Reading an antibody interface one mutant at a time

The surface this antibody covers is a patch of strands and loops where charged side chains lie beside small, water-avoiding ones. It belongs to a Cupin 2 conserved barrel domain-containing protein from Actinomycetes, and the sequence shown may be a single domain of it.

Target: MSERCPADPEIVEDLPIPLAVAGHHQPAPFYLTADMFGGLPVQLAGGELSALVGKPVAAPHTHPVDELYLLVSPNKGGARIEVQLDGRRHELVSPAVMRIPAGSEHCFLTLEAEVGSYCFGVLLGDRL

Starting antibody Fv: VH: DVQLQESGPSLVKPSQTLSLTCSVTGDSISRGAWSWIRKFPGNRLEYMGYVQDDGTKFYNPSLKSRISITRDTSKNQYYLDLNSVTTEDTATYYCANGQNGYWGQGTLVTVSA VL: DIVLTQSPATLSVTPGNSVSLSCRASQSVAVFLHWYQQKSHESPRLLIKYASKLLSGIPSRFSGSGSGTDFTLSINSVETEDFGMYFCQQDLVRLETFGGGTKLEIK

In silico complex, binder last:
Amino acid sequence: MSERCPADPEIVEDLPIPLAVAGHHQPAPFYLTADMFGGLPVQLAGGELSALVGKPVAAPHTHPVDELYLLVSPNKGGARIEVQLDGRRHELVSPAVMRIPAGSEHCFLTLEAEVGSYCFGVLLGDRL
Amino acid sequence: DVQLQESGPSLVKPSQTLSLTCSVTGDSISRGAWSWIRKFPGNRLEYMGYVQDDGTKFYNPSLKSRISITRDTSKNQYYLDLNSVTTEDTATYYCANGQNGYWGQGTLVTVSA
Amino acid sequence: DIVLTQSPATLSVTPGNSVSLSCRASQSVAVFLHWYQQKSHESPRLLIKYASKLLSGIPSRFSGSGSGTDFTLSINSVETEDFGMYFCQQDLVRLETFGGGTKLEIK
């Protein structure tokens, strides 16, 4: 039995929060939003990859802030993605991080992913 | 005002190496990915491969044993070498940057004894 | 390899009429499907990126639609300068591929 309480300043539940993001076909699943905890200079979104092999989540798009792709999986090497960045192609194998400069055109394609793999986008700012 | 222009021989004998140069003006080849594409008689287009700014290359698997794509950033040029050609390699060869849709004018290369 | 099949191979049209050109992919390319025009003795000219994004400088009579495996290029009120070859191209994966083309010609 859960009632919506007044905000706990240290805890947010019922994640992820789906938000519309330019260039995405579906709302992106956010785990950190800019309005959490009275304001954050960072946002974090990303979905589980194992059902997304061969299925991009977005066409190439840009953000006005820097972004980090953080690729993780339960086992080392359990996920592999190809990132397009300003027309270039880079392959990442988990665990990996890649910086996406503000204004750079980017997207990714999941090549392999075990269950429990994620590519989190860490947006370094409060805008989308 | 980006221009790509192919140059090289128009006639190559079977078993020789086809060598082409793409000269780029209005943009630097030190950024992005730079491709070769060919068009056979009958209008079939074939993607041959690319070189990108970090030196990474990709070659069409059907050509992998015969193809080399290289660049010289000081000249703002990149190159195609296709070894051991046959008459089936007769085509119009284009250099291209696909992200921006820029293509050269194309150069017809005929492979014939 | 992802095979792109264009139909029809040739499309005859009277100027002023509208046409649609089809491109079908052998597996999903999502929206990573682009359209080129190539007239005789010219280099290919990019018209549409990502299924439906019309490039700057391309007349608004051109439009694109589709996603996944089925894509359409539409030309409303064809003009005489529109005759030529039309190709679709995918770049979802490293080995980019092209369709066989549709020749648009005067009826």

Nothing here was tested at the bench: structures and binding effects alike are model predictions. H: and L: mark the antibody's heavy and light chains, and unprefixed residues are the target's. Numbering runs sequentially along each chain, not by an antibody scheme. Each mutant is built on the best design so far and compared with it.

1. What do two larger rings do in H:G32→H/L:L92→Y? H:G32, in CDR-H1, grazes D86 and R88. L:L92, in CDR-L3, rests against P56 and L109 and hydrogen-bonds to R89 through its backbone. Result: Predicted affinity is far lower. The model cannot place the antibody with confidence. Crowding is plausible, but either ring could be responsible.

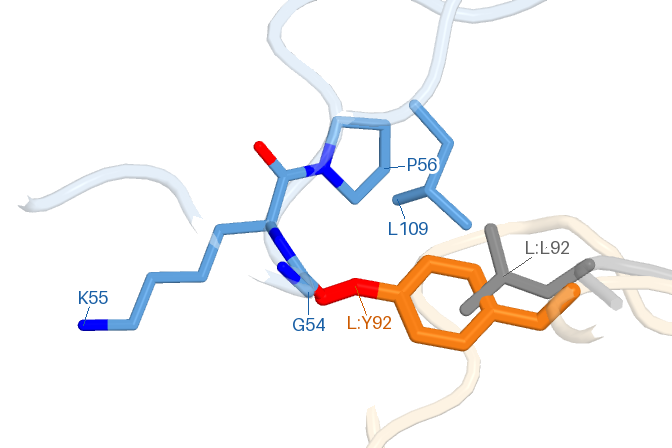
L:L92→Y beside G54, K55, P56 and L109, with the old side chain gray, the new one orange and target residues blue. In every panel, a dashed line is a polar contact in that particular model; some don't hold up in repeat predictions, and the text doesn't count them.

2. How does H:A33→Q/H:Q99→V fare? H:A33, in CDR-H1, only brushes G87, while H:Q99, in CDR-H3, lies against D86 and G87. Result: The mutant scores level with the starting design, which stays. The glutamine skims G87, R88 and R89, and the valine keeps G87 but loses D86. These small shifts may be unimportant or may cancel.

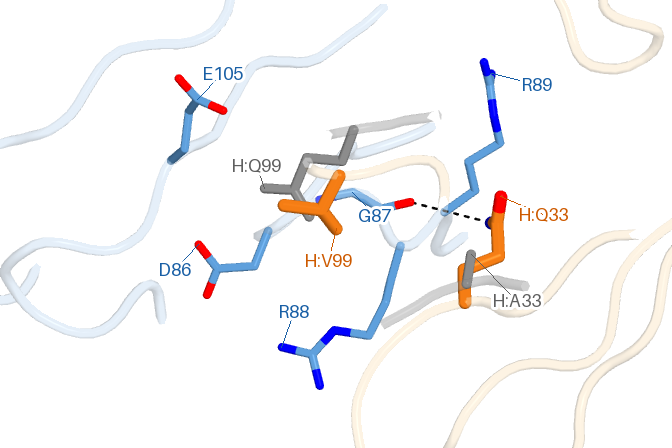
H:Q99→V and H:A33→Q with D86, G87, R88, R89 and E105.

3. Does a positive charge in CDR-H3 matter, as in H:N100→K? The asparagine has no lasting contact with the target. Result: Predicted affinity is about the same, and the mutation is left behind. The lysine finds no partner either.

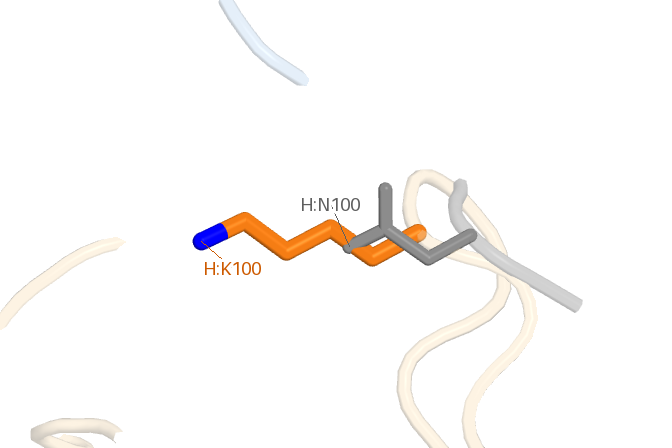
H:N100→K, with no target residue near enough to draw.

4. What follows from L:V31→D/L:L92→F? L:V31, in CDR-L1, leans on H25, and L:L92 on P56 and L109. Result: This is expected to be a much weaker binder, with no reliable pose. Both aromatic replacements of L:L92 accompany large losses, suggesting a space suited to leucine, though neither comes alone and the new aspartate could also be at fault.

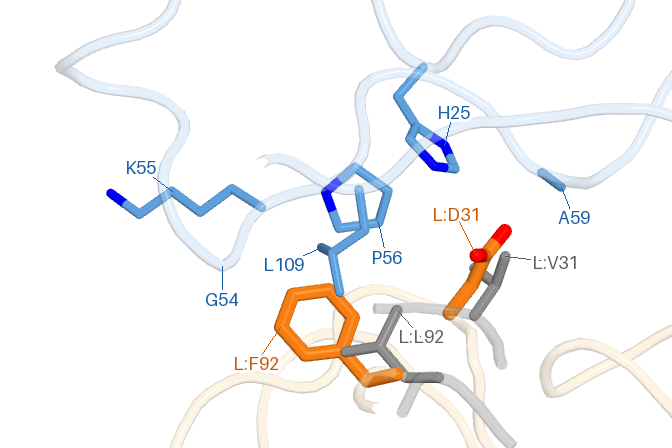
L:L92→F and L:V31→D with H25, G54, K55, P56, A59 and L109.

5. What happens when L:D91→N removes a charge but keeps the shape? This CDR-L3 aspartate hydrogen-bonds to R89 through its backbone. Result: The mutation is expected to help, and is carried forward. The asparagine's backbone now bonds to Q84 as well as R89. A neutral side chain may let the loop settle more closely against this strand.

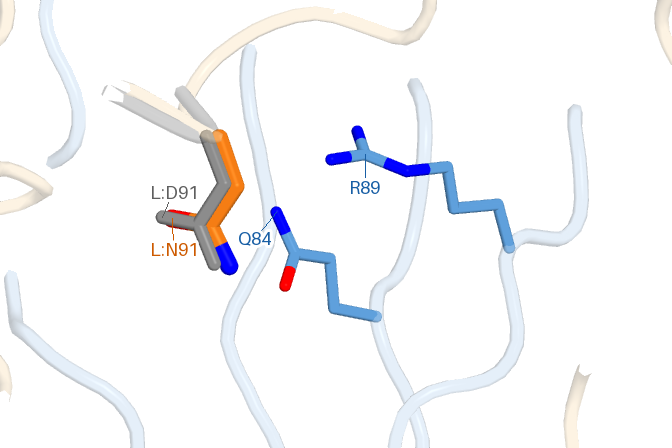
L:D91→N with Q84 and R89.

6. Where does H:Q99→Y/L:L55→E lead? H:Q99 covers D86 and G87, whereas L:L55, in CDR-L2, makes no stable target contact. Result: Predicted affinity is higher, and both mutations join the best design so far. The tyrosine keeps D86 and G87 and also reaches E105, packing against it and forming a hydrogen bond. L:R94 gains packing on E82, and the new glutamate stays clear of the target. The tyrosine's reach is the likelier explanation, but the two mutations are not separated.

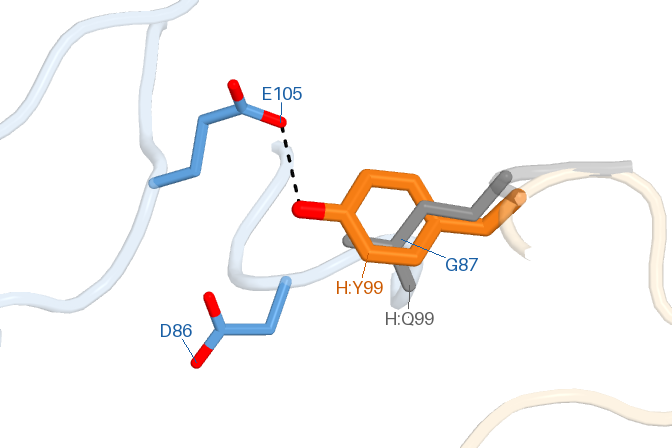
H:Q99→Y with D86, G87 and E105.

7. Is one positive side chain as good as another in H:R31→K? This CDR-H1 arginine does not steadily touch the target. Result: The mutant scores about the same and is not kept. Lysine is equally unengaged, and L:R94 loses its packing on E82 at no evident cost.

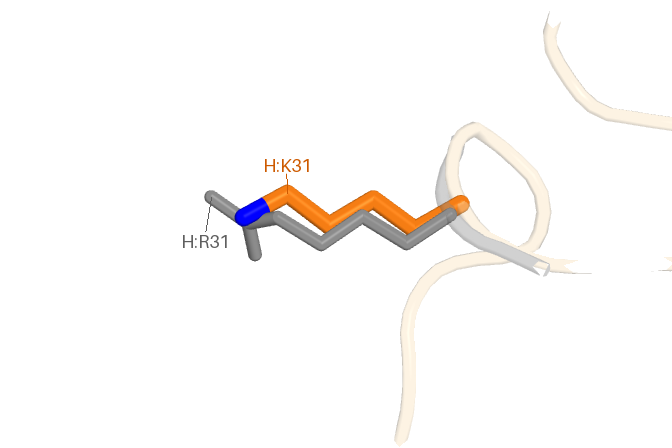
H:R31→K, with no target residue in drawing range.

8. What comes of exchanging two tyrosines in H:Y50→Q/H:Y99→R? H:Y50, in CDR-H2, lies against R89, and H:Y99 spans D86, G87 and E105. Result: The pair is expected to hurt badly. The arginine forms a salt bridge with E105, but the glutamine leaves R89 and only grazes G87. L:V93 loses its backbone bond to R89, while L:R94 loses E82 and sits near the like-charged R89. One new salt bridge apparently cannot offset this wider disruption.

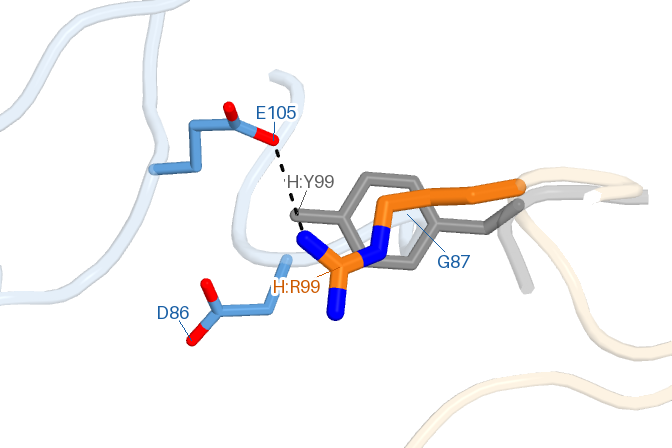
H:Y99→R with D86, G87 and E105.

9. How much does L:E96→S change? The glutamate, in CDR-L3, forms a salt bridge with R89. Result: Predicted affinity hardly moves, and the glutamate stays. Serine makes no lasting contact, and L:F32 slips off A59. The bridge seems dispensable, perhaps because its attraction barely repays the cost of taking two charges out of water.

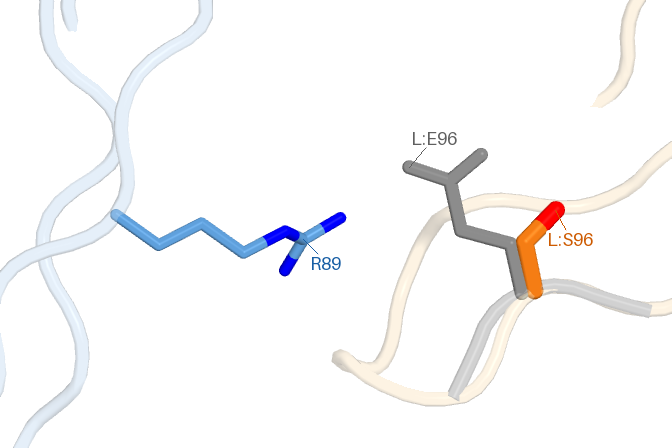
L:E96→S with R89.

10. Does H:N100→K behave differently now that its neighbor is a tyrosine? The asparagine still has no steady partner. Result: The mutant scores on a par with the best design so far and is set aside. Again the lysine does not engage the target.

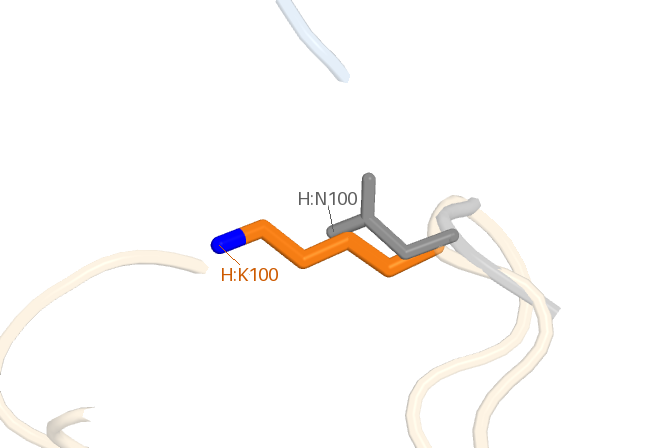
H:N100→K, with no target residue close enough to show.

11. What does added bulk do in H:G98→L? This CDR-H3 glycine makes no regular target contact. Result: Predicted affinity is essentially unchanged, so glycine remains. Leucine does not reach the target. L:R94 gains a salt bridge with E91 but loses packing on E82, and L:V93 loses its bond to R89, changes that may balance.

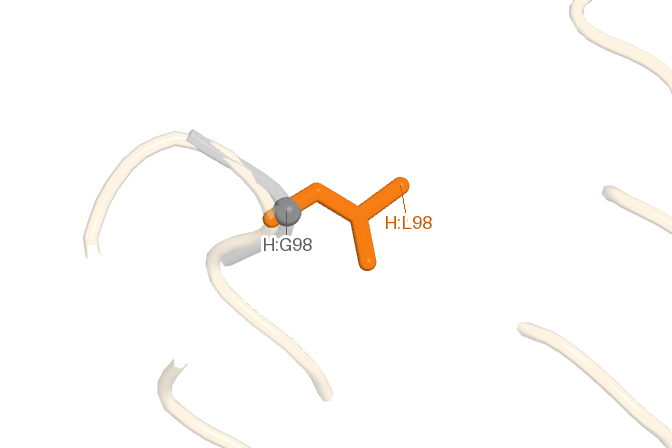
H:G98→L, with no target residue nearby to draw.

12. How does the interface take H:Q52→Y/H:Y99→P? H:Q52, in CDR-H2, lies along R88 and hydrogen-bonds to the backbone of R89. H:Y99 touches D86, G87 and E105. Result: The mutant scores far below the best design so far. No trustworthy pose emerges. Tyrosine may fit poorly in the glutamine's place, and proline both restricts the loop and lacks a hydroxyl for E105, so either could contribute.

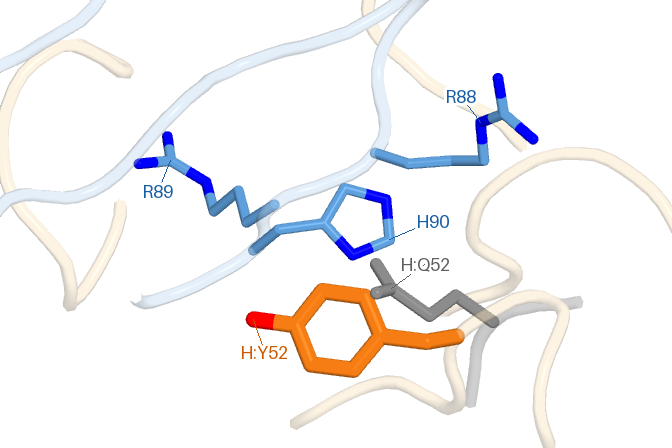
H:Q52→Y overlaid on the earlier design's pose, with R88, R89 and H90.

13. What about H:Y99→Q/L:R94→E, a reversion plus a charge reversal? H:Y99 bonds to E105. L:R94, in CDR-L3, packs against E82 and R89 and forms a salt bridge with E82. Result: A much weaker binder is expected. The glutamine keeps D86 and G87 and bonds to the G87 backbone, but misses E105. The new glutamate sits close to E82, so repulsion probably adds to that loss.

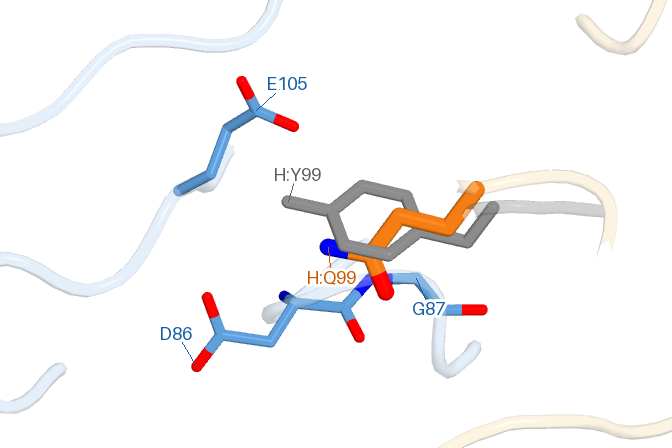
H:Y99→Q with D86, G87 and E105.

14. Does an acid suit the spot beside two arginines, as in H:Q52→D? The glutamine rests on R88 and bonds to the R89 backbone. Result: Predicted affinity is much lower. Aspartate merely brushes R89, while H:Y50 loses its packing on R89 and L:R94 its packing on E82. As a lone mutation, this shows that the position matters. Glutamine's length and hydrogen-bonding amide probably count for more than an opposite charge.

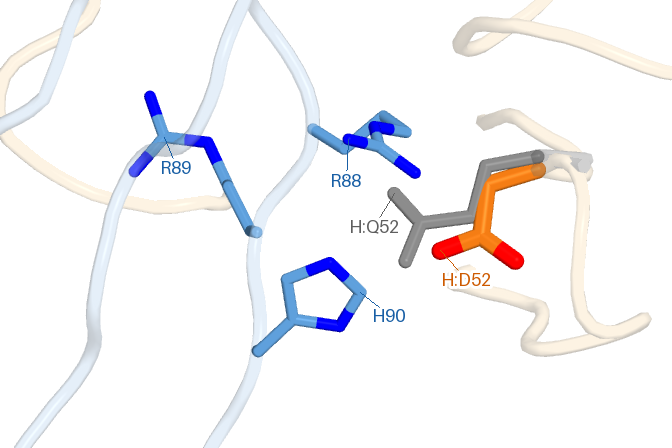
H:Q52→D with R88, R89 and H90.

15. What do the aromatics in H:A33→F/L:R94→W bring? H:A33 lightly touches G87 and R88, and L:R94 holds E82 and lies against R89. Result: They are expected to hurt severely. The model finds no convincing placement. Tryptophan cannot form the salt bridge, and phenylalanine may crowd a spot that accepted flexible glutamine, but their shares are unknown.

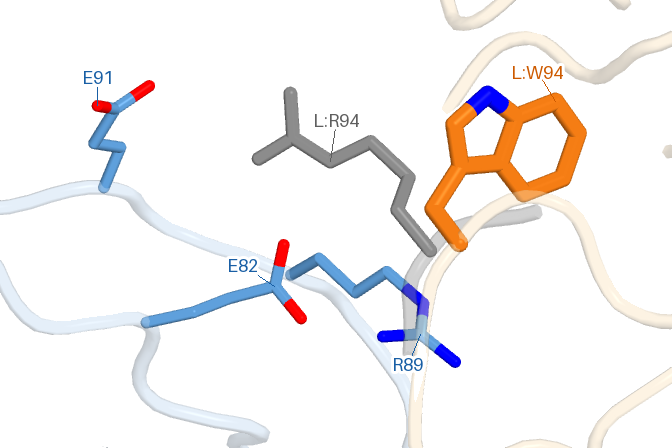
L:R94→W with E82, R89 and E91.

16. What happens when H:G98→L/H:N100→K are combined? Neither original residue keeps contact with the target. Result: The pair scores much like the best design so far and is not adopted. Neither newcomer engages the target. H:Y50 and L:V93 lose their R89 contacts and L:R94 nears that like charge, so the contacts do not explain the steady outcome.

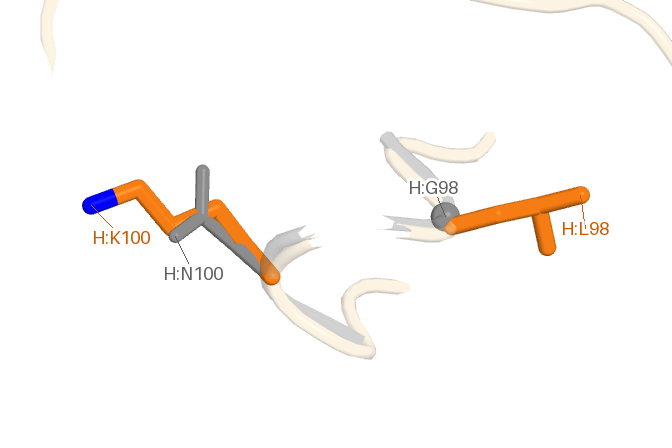
H:G98→L and H:N100→K, with no target residue close enough to draw.

17. What does an acid do in CDR-H1 with H:G32→D? The glycine just grazes R88. Result: No real change in affinity is predicted, and glycine stays. Aspartate lightly touches both D86 and R88, whose opposite charges may offset each other.

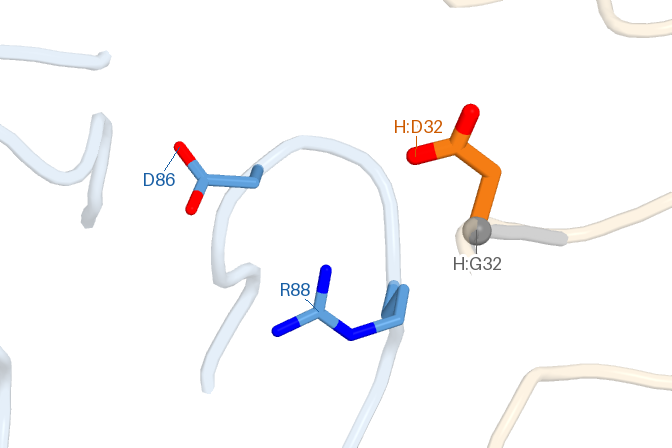
H:G32→D with D86 and R88.

The best design overall is mutant 6, carrying H:Q99→Y/L:L55→E/L:D91→N. Its predicted affinity is far higher than the starting design's, and its interface is modelled with confidence.

Final sequence: VH: DVQLQESGPSLVKPSQTLSLTCSVTGDSISRGAWSWIRKFPGNRLEYMGYVQDDGTKFYNPSLKSRISITRDTSKNQYYLDLNSVTTEDTATYYCANGYNGYWGQGTLVTVSA VL: DIVLTQSPATLSVTPGNSVSLSCRASQSVAVFLHWYQQKSHESPRLLIKYASKLESGIPSRFSGSGSGTDFTLSINSVETEDFGMYFCQQNLVRLETFGGGTKLEIK

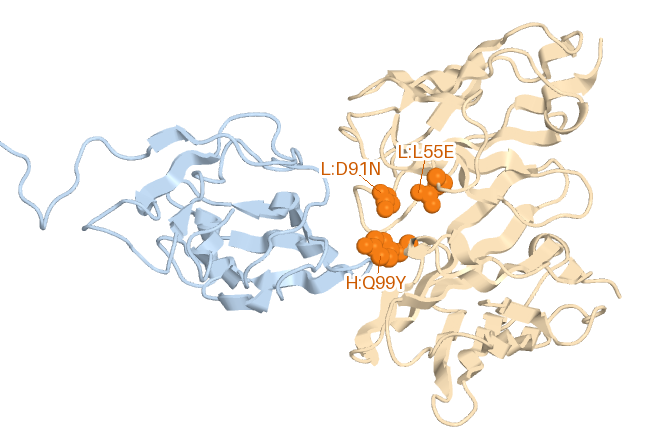
The final complex, with the target pale blue, the antibody pale orange and the side chains that differ from the start as orange spheres.

So what does this target want? The predictions favor a binder that grips the strand carrying R88 and R89. Glutamine at H:52 has the clearest support, packing on R88 and bonding to the R89 backbone. Around it, H:Y50 rests on R89, H:D53 pairs with R88 and H:D54 bonds to H90. Neutral asparagine is preferred to aspartate at L:91, where the backbone meets Q84 and R89.

On evidence from paired mutations, the predictions also favor tyrosine at H:99 to reach E105, arginine at L:94 facing E82, and leucine at L:92 against P56 and L109. L:A30, L:F32 and L:Y50 complete the nonpolar contact around P56 and P60, though they are never varied.

They argue against a short acid at H:52 and, less directly, against an acid at L:94, the loss of H:Y50, and aromatic rings at L:92, L:94, H:33 or H:52. The substitutions tried at H:31, H:98 and H:100 offer little, and charge pairing alone is a poor guide, since the L:E96 salt bridge can go with little predicted effect.